# Side-chain changes in a minibinder against dCTP deaminase

The target is dCTP deaminase.

Target sequence: MGLKPDAWILRMCRECRMIEPFEERLVRWVDEEMVISYGLSSFGYDIRIADEFKVFSPGKGKLTVVDPKNFDADAFTDFRGGMCIIPPNSFVLARSMEYFHMPQNVMGIVIGKSTYARCGIIVNITPLEPGWEGNLTIEISNTTPLPAKIYAGEGIAQVLFFQGDEVPLVTYADRKGKYQGQRGIVLPRA

Starting binder sequence: NPRFDELMEVSLLAIELGLNMVEPKDLKEFKKVKRDLERAKDEGDIDTLERAIEKFLKYLKENGDYFMYNMFSAILKQVRILARQ

Backbone model:
């Protein structure tokens, strides 16, 4: 039990379509250009960010304070492109390119790639619950005093997979989890 | 100058992002700023770039566009640093 290596991840993708699309190796180059790496690594999977963004733009709405219990979806504006730029002290929402089918006894922990983290760009993704399926919603914050570039179609975060000894009594789907089966970028829900 | 080229790239990317998000009432001004930024690039002139951004920031502040104001304020600070070197 515990952290699962590349052979296990590969098997789960071939047998159960755990990750779609799935890249069997770690990709560092596309068409002779360096990319922020993605694909299968020894003990995890580096996911890609899609070209869809929800840009936090509160000046166009009536929002005066950010309240997680009363969040105004009108504070976001949709953007699609190969690169998004985040101003200082702001964030965007994005989604993974990959769609996940989590086994009933497996949890995923997601960590932002060091390439972004060492630039002061914080990537936050909540755990992939056992039995959950969907695209990941990705939260990306620029903590620097400079504009930050985000490269669509390239690596953004690494998923680590942990297998439990037993299936949980109540799965994510059993709880009618609010993000089950989500596609695209899903805004906060109470 | 490679720093000027970087600032021009970021400015043009920022205005393209803005144009994808712009409300109809602001479209004319955003297009005007894009043209001013393109002129600054063609001329290679940091002072033209600085003035184009300063005019746009005044517009953005008056119209309450926090996202674009924050973006171009950060760019302007870097433009001014380069202009003094």
């Amino acid at each position: 039990m515990g952290l699962k290596p590349d052979a296990w991840i590969l098997r789960m993708c071939r047998e159960c379509r755990m990750i779609e699309p799935f890249e069997e190796r770690l990709v560092r180059w596309v068409d002779e250009e360096m990319v922020i790496s993605y694909g299968l690594s020894s003990f995890g999977y580096d996911i890609r960010i899609a070209d869809e963004f929800k840009v936090f733009s509160p000046g166009k709405g009536k929002l005066t304070v950010v309240d997680p219990k009363n969040f105004d979806a009108d504070a976001f504006t949709d953007f699609r492109g190969g690169m998004c730029i985040i101003p200082p002290n702001s964030f965007v929402l994005a989604r993974s390119m990959e769609y996940f089918h989590m086994p009933q006894n497996v949890m995923g922990i997601v960590i932002g790639k060091s390439t972004y983290a060492r630039c002061g760009i914080i990537v936050n993704i909540t755990p992939l619950e056992p039995g959950w399926e969907g695209n990941l919603t990705i939260e990306i914050s620029n903590t620097t005093p400079l504009p930050a570039k985000i490269y669509a179609g390239e690596g953004i975060a690494q998923v680590l997979f942990f297998q439990g000894d037993e299936v949980p009594l109540v799965t994510y789907a059993d709880r009618k989890g609010k993000y089950q089966g989500q596609r695209g970028i899903v805004l906060p829900r109470a | 100058n490679p720093r000027f080229d970087e600032l021009m790239e970021v400015s043009l990317l920022a205005i393209e992002l803005g144009l994808n998000m712009v409300e109809p009432k602001d479209l004319k001004e955003f297009k005007k700023v894009k043209r001013d930024l393109e002129r600054a690039k063609d001329e290679g002139d940091i002072d033209t770039l600085e003035r184009a951004i300063e005019k746009f920031l005044k517009y953005l502040k008056e119209n309450g566009d926090y996202f674009m104001y924050n973006m171009f304020s950060a760019i302007l600070k870097q433009v001014r640093i380069l202009a003094r070197q």

All structures and outcomes described here are model predictions, and none has been checked by experiment.

## V to T at position 10 and D to N at position 36

In the starting design, which serves as the first baseline, V10 on binder helix 1 rests against the target's P147, while D36 on helix 2 has no lasting contact with the target. With both changed, predicted binding is essentially the same, and the baseline stays. The threonine still meets P147 and the asparagine remains off the interface, although binder L13 loses touch with the target's M83.

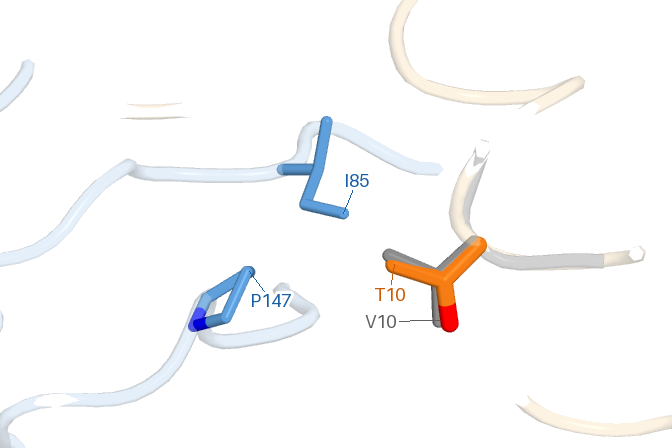
V to T at binder position 10, with the old side chain in gray, the new one in orange, and the target's I85 and P147 in blue. Here and below, any dashes link polar atoms that lie close in one sampled model; only those that persist from model to model count as bonds in the text.

## L to F at position 13 and M to K at position 21

Both changes lie on helix 1. Binder L13 touches the target's M83 and I85, while M21 lies against the target's V55 and T77 and hydrogen-bonds through its own backbone to K60. The variant is expected to be a stronger binder and becomes the baseline.

The binder shifts on the target. F13 meets the target's F79, C84 and I85, and K21 touches G59 and hydrogen-bonds to the backbone of the target's D74 and F76. Binder E6 gains a salt bridge to the target's K149, while binder L17, F67 and M71 give up some packing. The ring plausibly covers the hydrophobic patch better, and a lysine amine suits backbone carbonyls, but the two contributions cannot be separated.

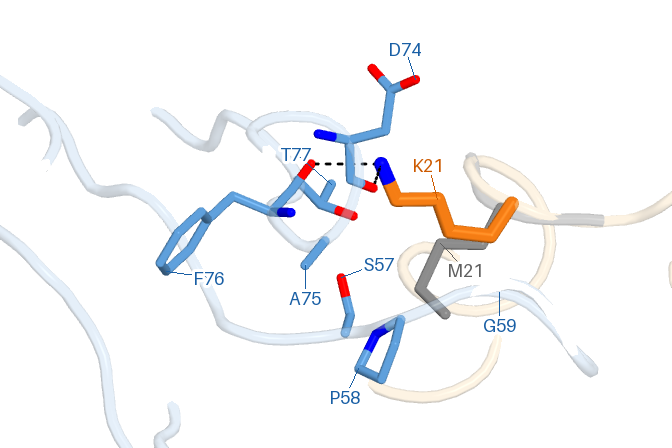
M to K at position 21 near the target's G59, D74 and F76, with the old binder superimposed on the new pose.

## V to T at position 10

Binder V10 now lies against both I85 and P147 of the target, and this time threonine is introduced alone. The result is a large predicted loss, so valine stays.

T10 keeps both neighbours, while contacts elsewhere rearrange, including loss of a hydrogen bond from binder N20 to the target's T77. Threonine is close to valine in size, so its hydroxyl may be the problem. In the shifted pose, the site may be more enclosed by nonpolar groups, which would explain why the same change is tolerated in the first variant.

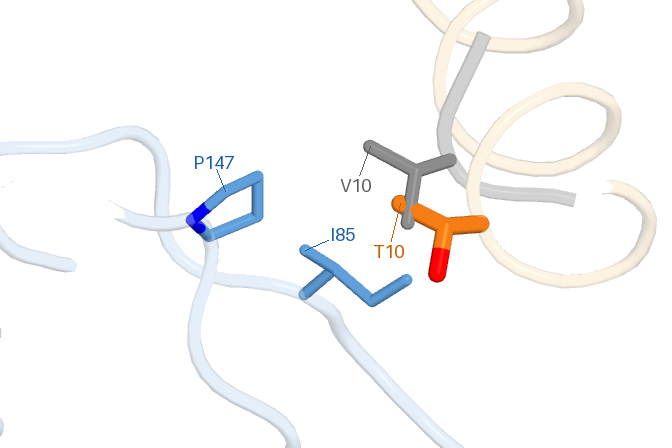
V to T at position 10, beside the target's I85 and P147.

## R to Q at position 3, E to M at position 16 and M to F at position 71

Neither R3 nor E16 on helix 1 engages the target consistently, whereas M71 on helix 4 touches the target's P87 and P88. The predicted effect is positive, and all three changes enter the baseline.

Q3 stays clear of the target, M16 reaches the target's F79, and F71 adds the target's P147 to its proline contacts. Aromatic rings sit well against prolines, and methionine suits an aromatic neighbour, so either new contact could contribute.

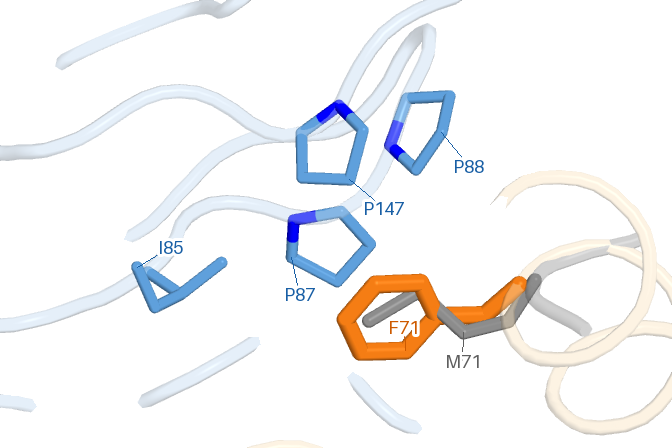
M to F at position 71, among the target's P87, P88 and P147.

## G to S at position 64, F to A at position 67 and F to T at position 71

Binder G64, in a loop, only grazes the target's K60. On helix 4, F67 lies against the target's F56, S57, P58, P87 and S90, and F71 against P87, P88 and P147. This variant is expected to be a weaker binder and is set aside.

S64 remains marginal, A67 no longer holds any contact, and T71 keeps only the target's P88. Removing the rings probably leaves this proline-rich surface poorly covered, though the cost cannot be assigned to either change alone.

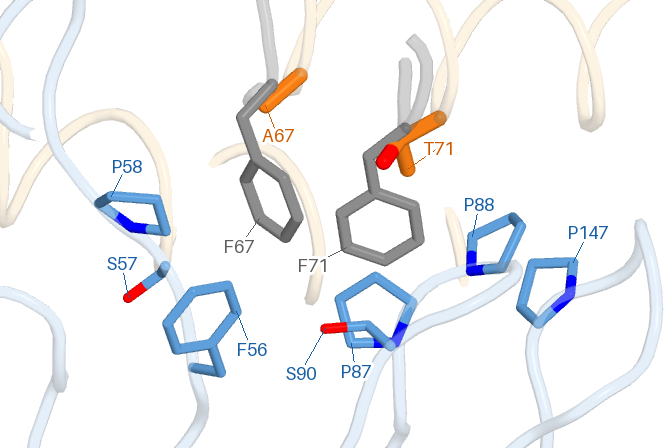
F to A at position 67 and F to T at position 71, with the target's F56, P58, P87, P88 and P147.

## F to T at position 13

The ring of binder F13 contacts the target's F79, C84 and I85. Replacing it with threonine brings a predicted loss, and the baseline is retained. T13 still touches F79 and I85 but not C84, and binder V10 parts from the target's P147. A short, partly polar side chain presumably fills this hydrophobic site less well, despite some new packing elsewhere.

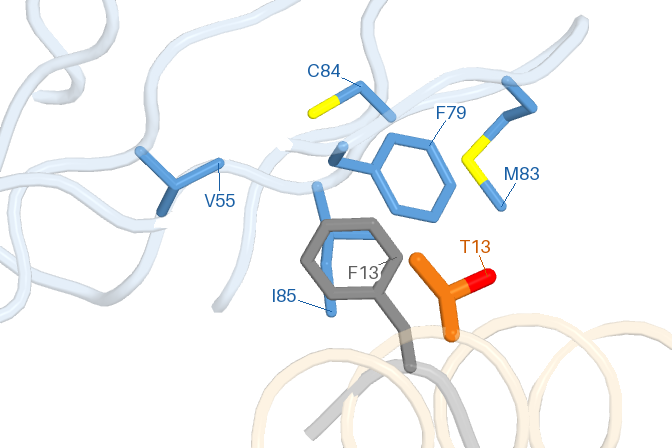
F to T at position 13, facing the target's F79, C84 and I85.

## F to Y at position 67

This change adds a hydroxyl to the binder ring that sits among the target's F56, S57, P58, P87 and S90. Its predicted effect is negative, so phenylalanine is kept.

Y67 hydrogen-bonds to the target's S90 and to the backbone of F56, and still lies against F56, S57 and P58, but leaves P87. The new bonds may not repay the lost packing and the cost of taking a hydroxyl out of water.

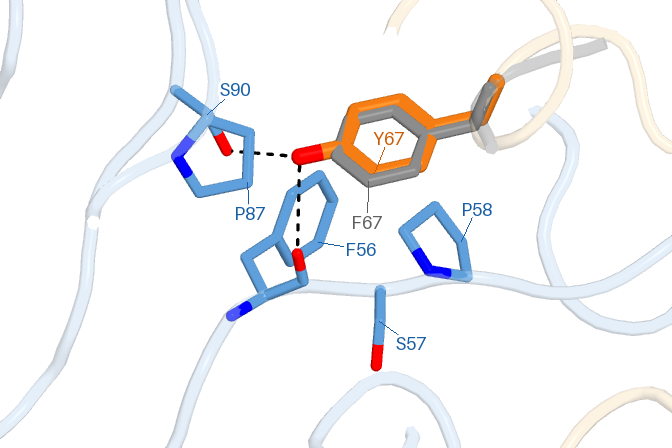
F to Y at position 67, with the target's F56, S57, P58, P87 and S90.

## V to P at position 10

Proline replaces the binder valine that touches the target's I85 and P147. Predicted binding is about level with the baseline, which is left as it is. P10 keeps both contacts, although the salt bridge from binder E6 to the target's K149 disappears. Proline often strains a helix, so its tolerance here suggests that a compact nonpolar side chain is the main requirement.

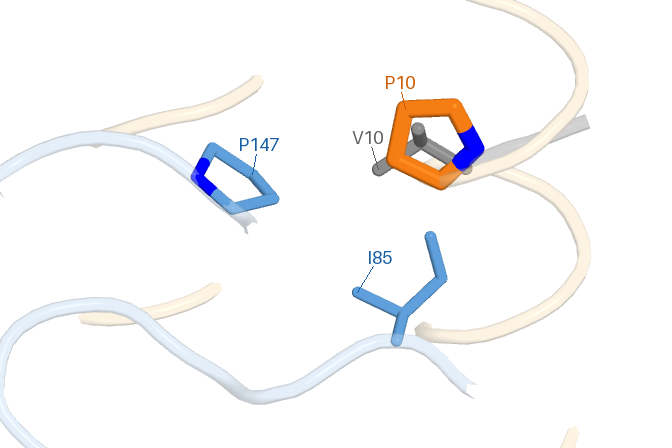
V to P at position 10, next to the target's I85 and P147.

## F to M at position 71

Binder F71, which spans the target's P87, P88 and P147, returns to its starting identity. The variant is expected to bind more weakly and is not carried forward. M71 holds P87 and P88 but misses P147, with no other contacts altered. This isolates one of the three earlier changes and shows that the phenylalanine contributes in its own right, probably by bridging the prolines.

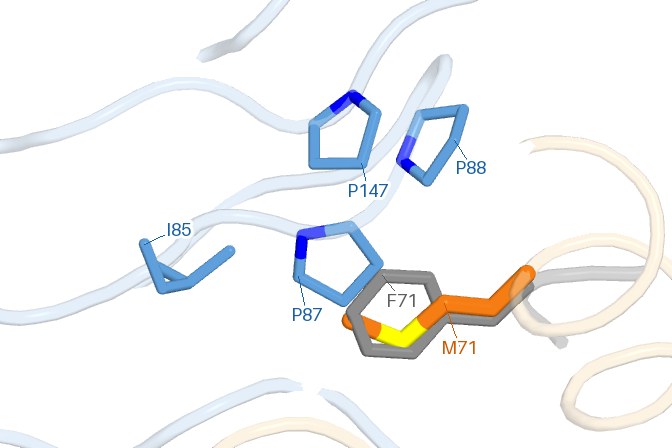
F to M at position 71, beside the target's P87, P88 and P147.

## K to Q at position 31

K31 on binder helix 2 makes no persistent contact with the target. Changing it to glutamine gives a predicted gain, and the variant becomes the baseline.

Q31 is also off the interface. Elsewhere, binder L17 gains the target's S57, and N20 touches and hydrogen-bonds to the target's T77. Binder F13, K21 and F67 lose their links to the target's C84, S57 and S90, respectively. The effect may be indirect, and the contacts do not clearly explain it.

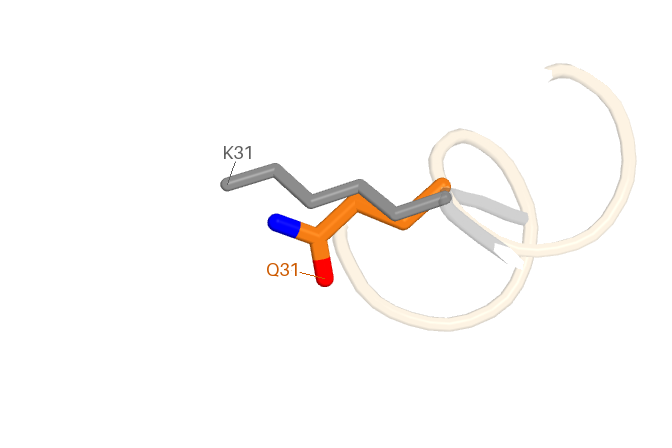
K to Q at position 31, with the old binder superimposed on the new pose and no target residue near enough to draw.

## E to Y at position 9, E to K at position 23 and G to D at position 64

E9 on binder helix 1 touches the target's M83 and forms a salt bridge with K149. In the binder's loops, E23 pairs with the target's K60, which G64 just brushes. The predicted effect is roughly neutral, and the baseline stands.

Both salt bridges go, and K23 and D64 scarcely reach the target's K60. Y9, however, lies against the target's M83 and I85 and hydrogen-bonds to the M83 backbone. These new interactions may offset the lost charge pairs.

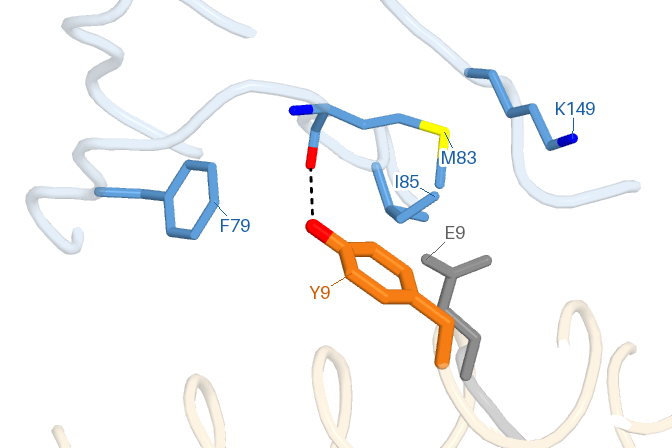
E to Y at position 9, near the target's M83, I85 and K149.

## F to S at position 71

Serine takes the place of the binder ring that covers the target's P87, P88 and P147. The predicted loss is large, and F71 remains. S71 makes only glancing contact with P87 and P88. On helix 1, E6 also loses the target's K149 and V10 loses the target's I85, suggesting that bulk at position 71 helps to seat that helix too.

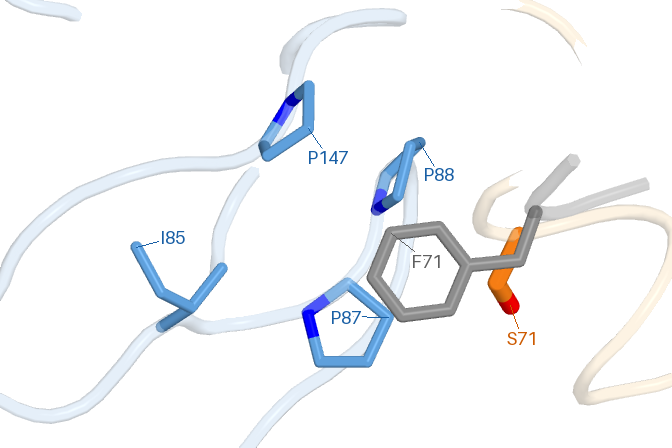
F to S at position 71, with the target's I85, P87, P88 and P147.

## E to A at position 9, F to Q at position 13 and Q to N at position 78

In the baseline, binder E9 engages the target's M83 and K149, F13 the target's F79 and I85, and Q78 on helix 4 the target's L146. The variant is expected to be a much weaker binder and is dropped.

A9 loses its partners, N78 hardly reaches the target's L146, and binder M16 leaves the target's F79. Q13 keeps the phenylalanine's neighbours and adds hydrogen bonds to the target backbone at M83 and I85. These bonds apparently cannot make up for the combined loss of the ring, the salt bridge and the surrounding packing.

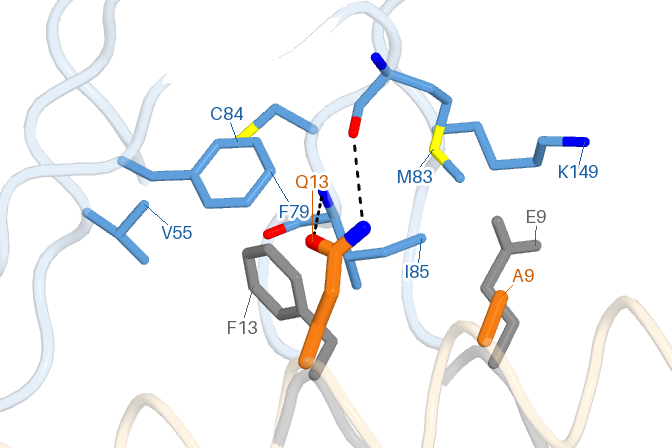
F to Q at position 13 and E to A at position 9, with the target's F79, M83, I85 and K149.

## F to L at position 13 and K to M at position 21

Both binder positions revert to their starting residues. F13 rests on the target's F79 and I85, while K21 touches the target's G59 and bonds to the backbone of D74 and F76. The predicted effect is strongly negative, leaving the baseline in place.

The binder moves again. L13 touches the target's F79, M83 and I85, and M21 the target's V55, S57, T77 and P87, but the hydrogen bonds from binder K21 and N20 are gone. The F13 and K21 pair therefore seems to support a more favorable placement, even though the replacements find plenty to touch.

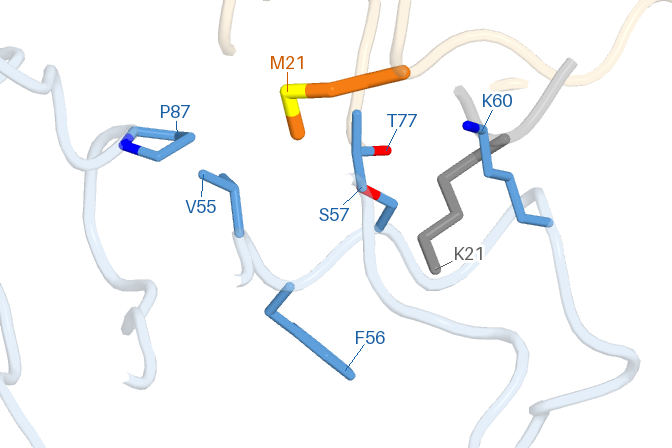
K to M at position 21 near the target's V55, S57, T77 and P87, with the old binder superimposed on the new pose.

## K to F at position 21, D to E at position 26 and A to L at position 74

Binder K21 reaches the target's G59, D74 and F76, D26 on helix 2 forms a salt bridge with the target's K60, and A74 on helix 4 touches the target's P88. Together the changes give a predicted loss, and none is adopted.

F21 lies along the target's S57, P58 and G59, but its ring cannot replace the lysine's hydrogen bonds. E26 loses hold of the target, and L74 meets the target's P147 instead of P88. The missing polar interactions are a likely cause, although no change is isolated.

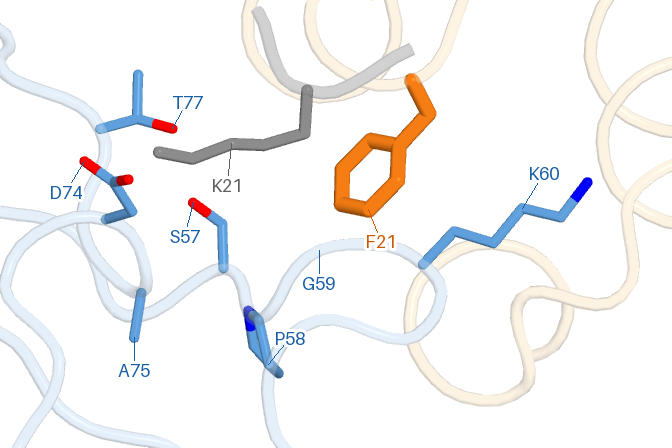
K to F at position 21, alongside the target's S57, P58, G59 and D74.

## E to A at position 6 and D to K at position 65

E6 on binder helix 1 forms a salt bridge with the target's K149, and the loop residue D65 lies against the target's K60. Weaker binding is expected, so the baseline holds.

Neither new residue stays in contact, and binder E23 and D26 also lose their salt bridges to the target's K60. Removing acidic groups and adding a positive charge probably makes the binder a poorer match for these target lysines.

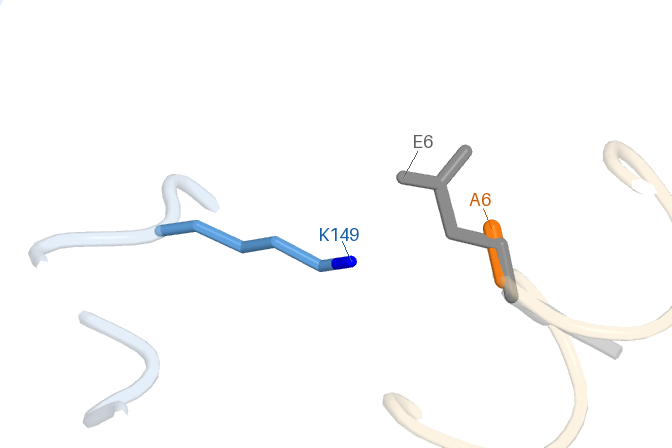
E to A at position 6, opposite the target's K149.

## The final design and what the target favors

The best design is the baseline reached with K to Q at position 31. It also carries Q3, F13, M16, K21 and F71, and is expected to be a much stronger binder than the starting design, with a confidently predicted interface.

Final binder sequence: NPQFDELMEVSLFAIMLGLNKVEPKDLKEFQKVKRDLERAKDEGDIDTLERAIEKFLKYLKENGDYFMYNFFSAILKQVRILARQ

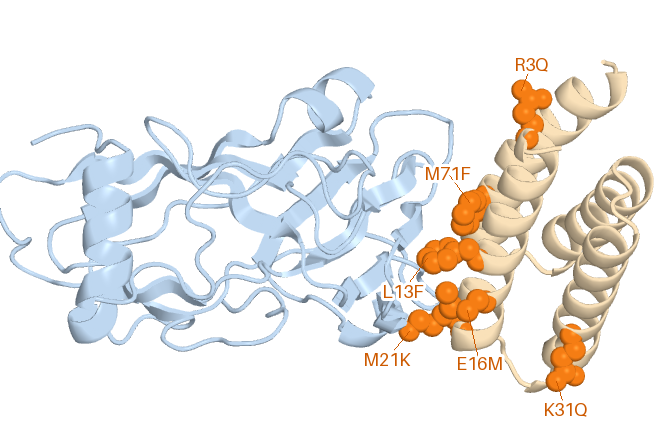
The final complex, with the target in pale blue, the binder in pale orange and the side chains that differ from the start as orange spheres.

The predictions favor an interface built on phenylalanines at binder positions 13, 67 and 71. The first covers the target's F79 and I85, the second its F56 to P58 segment and P87, and the third its P87, P88 and P147. Beside them, binder position 10 is best kept compact and nonpolar. M16 adds contact with the target's F79, though its benefit is not isolated, and Q31 is favored for reasons that remain unclear.

Around this core, the predictions favor lysine at position 21, bonding to the target backbone at D74 and F76, and acidic residues facing the target's K149 (binder E6 and E9) and K60 (binder E23, D26 and D65). This evidence comes from combined changes, and E9 and E23 can be given up in a variant that places tyrosine at position 9.

The changes to avoid, according to the predictions, are smaller or polar side chains at positions 13 and 71, a hydroxyl at position 67 or, in the final pose, at position 10, and probably hydrophobic replacements for K21. Extra hydrogen bonds at the aromatic sites do not appear to compensate for lost nonpolar packing.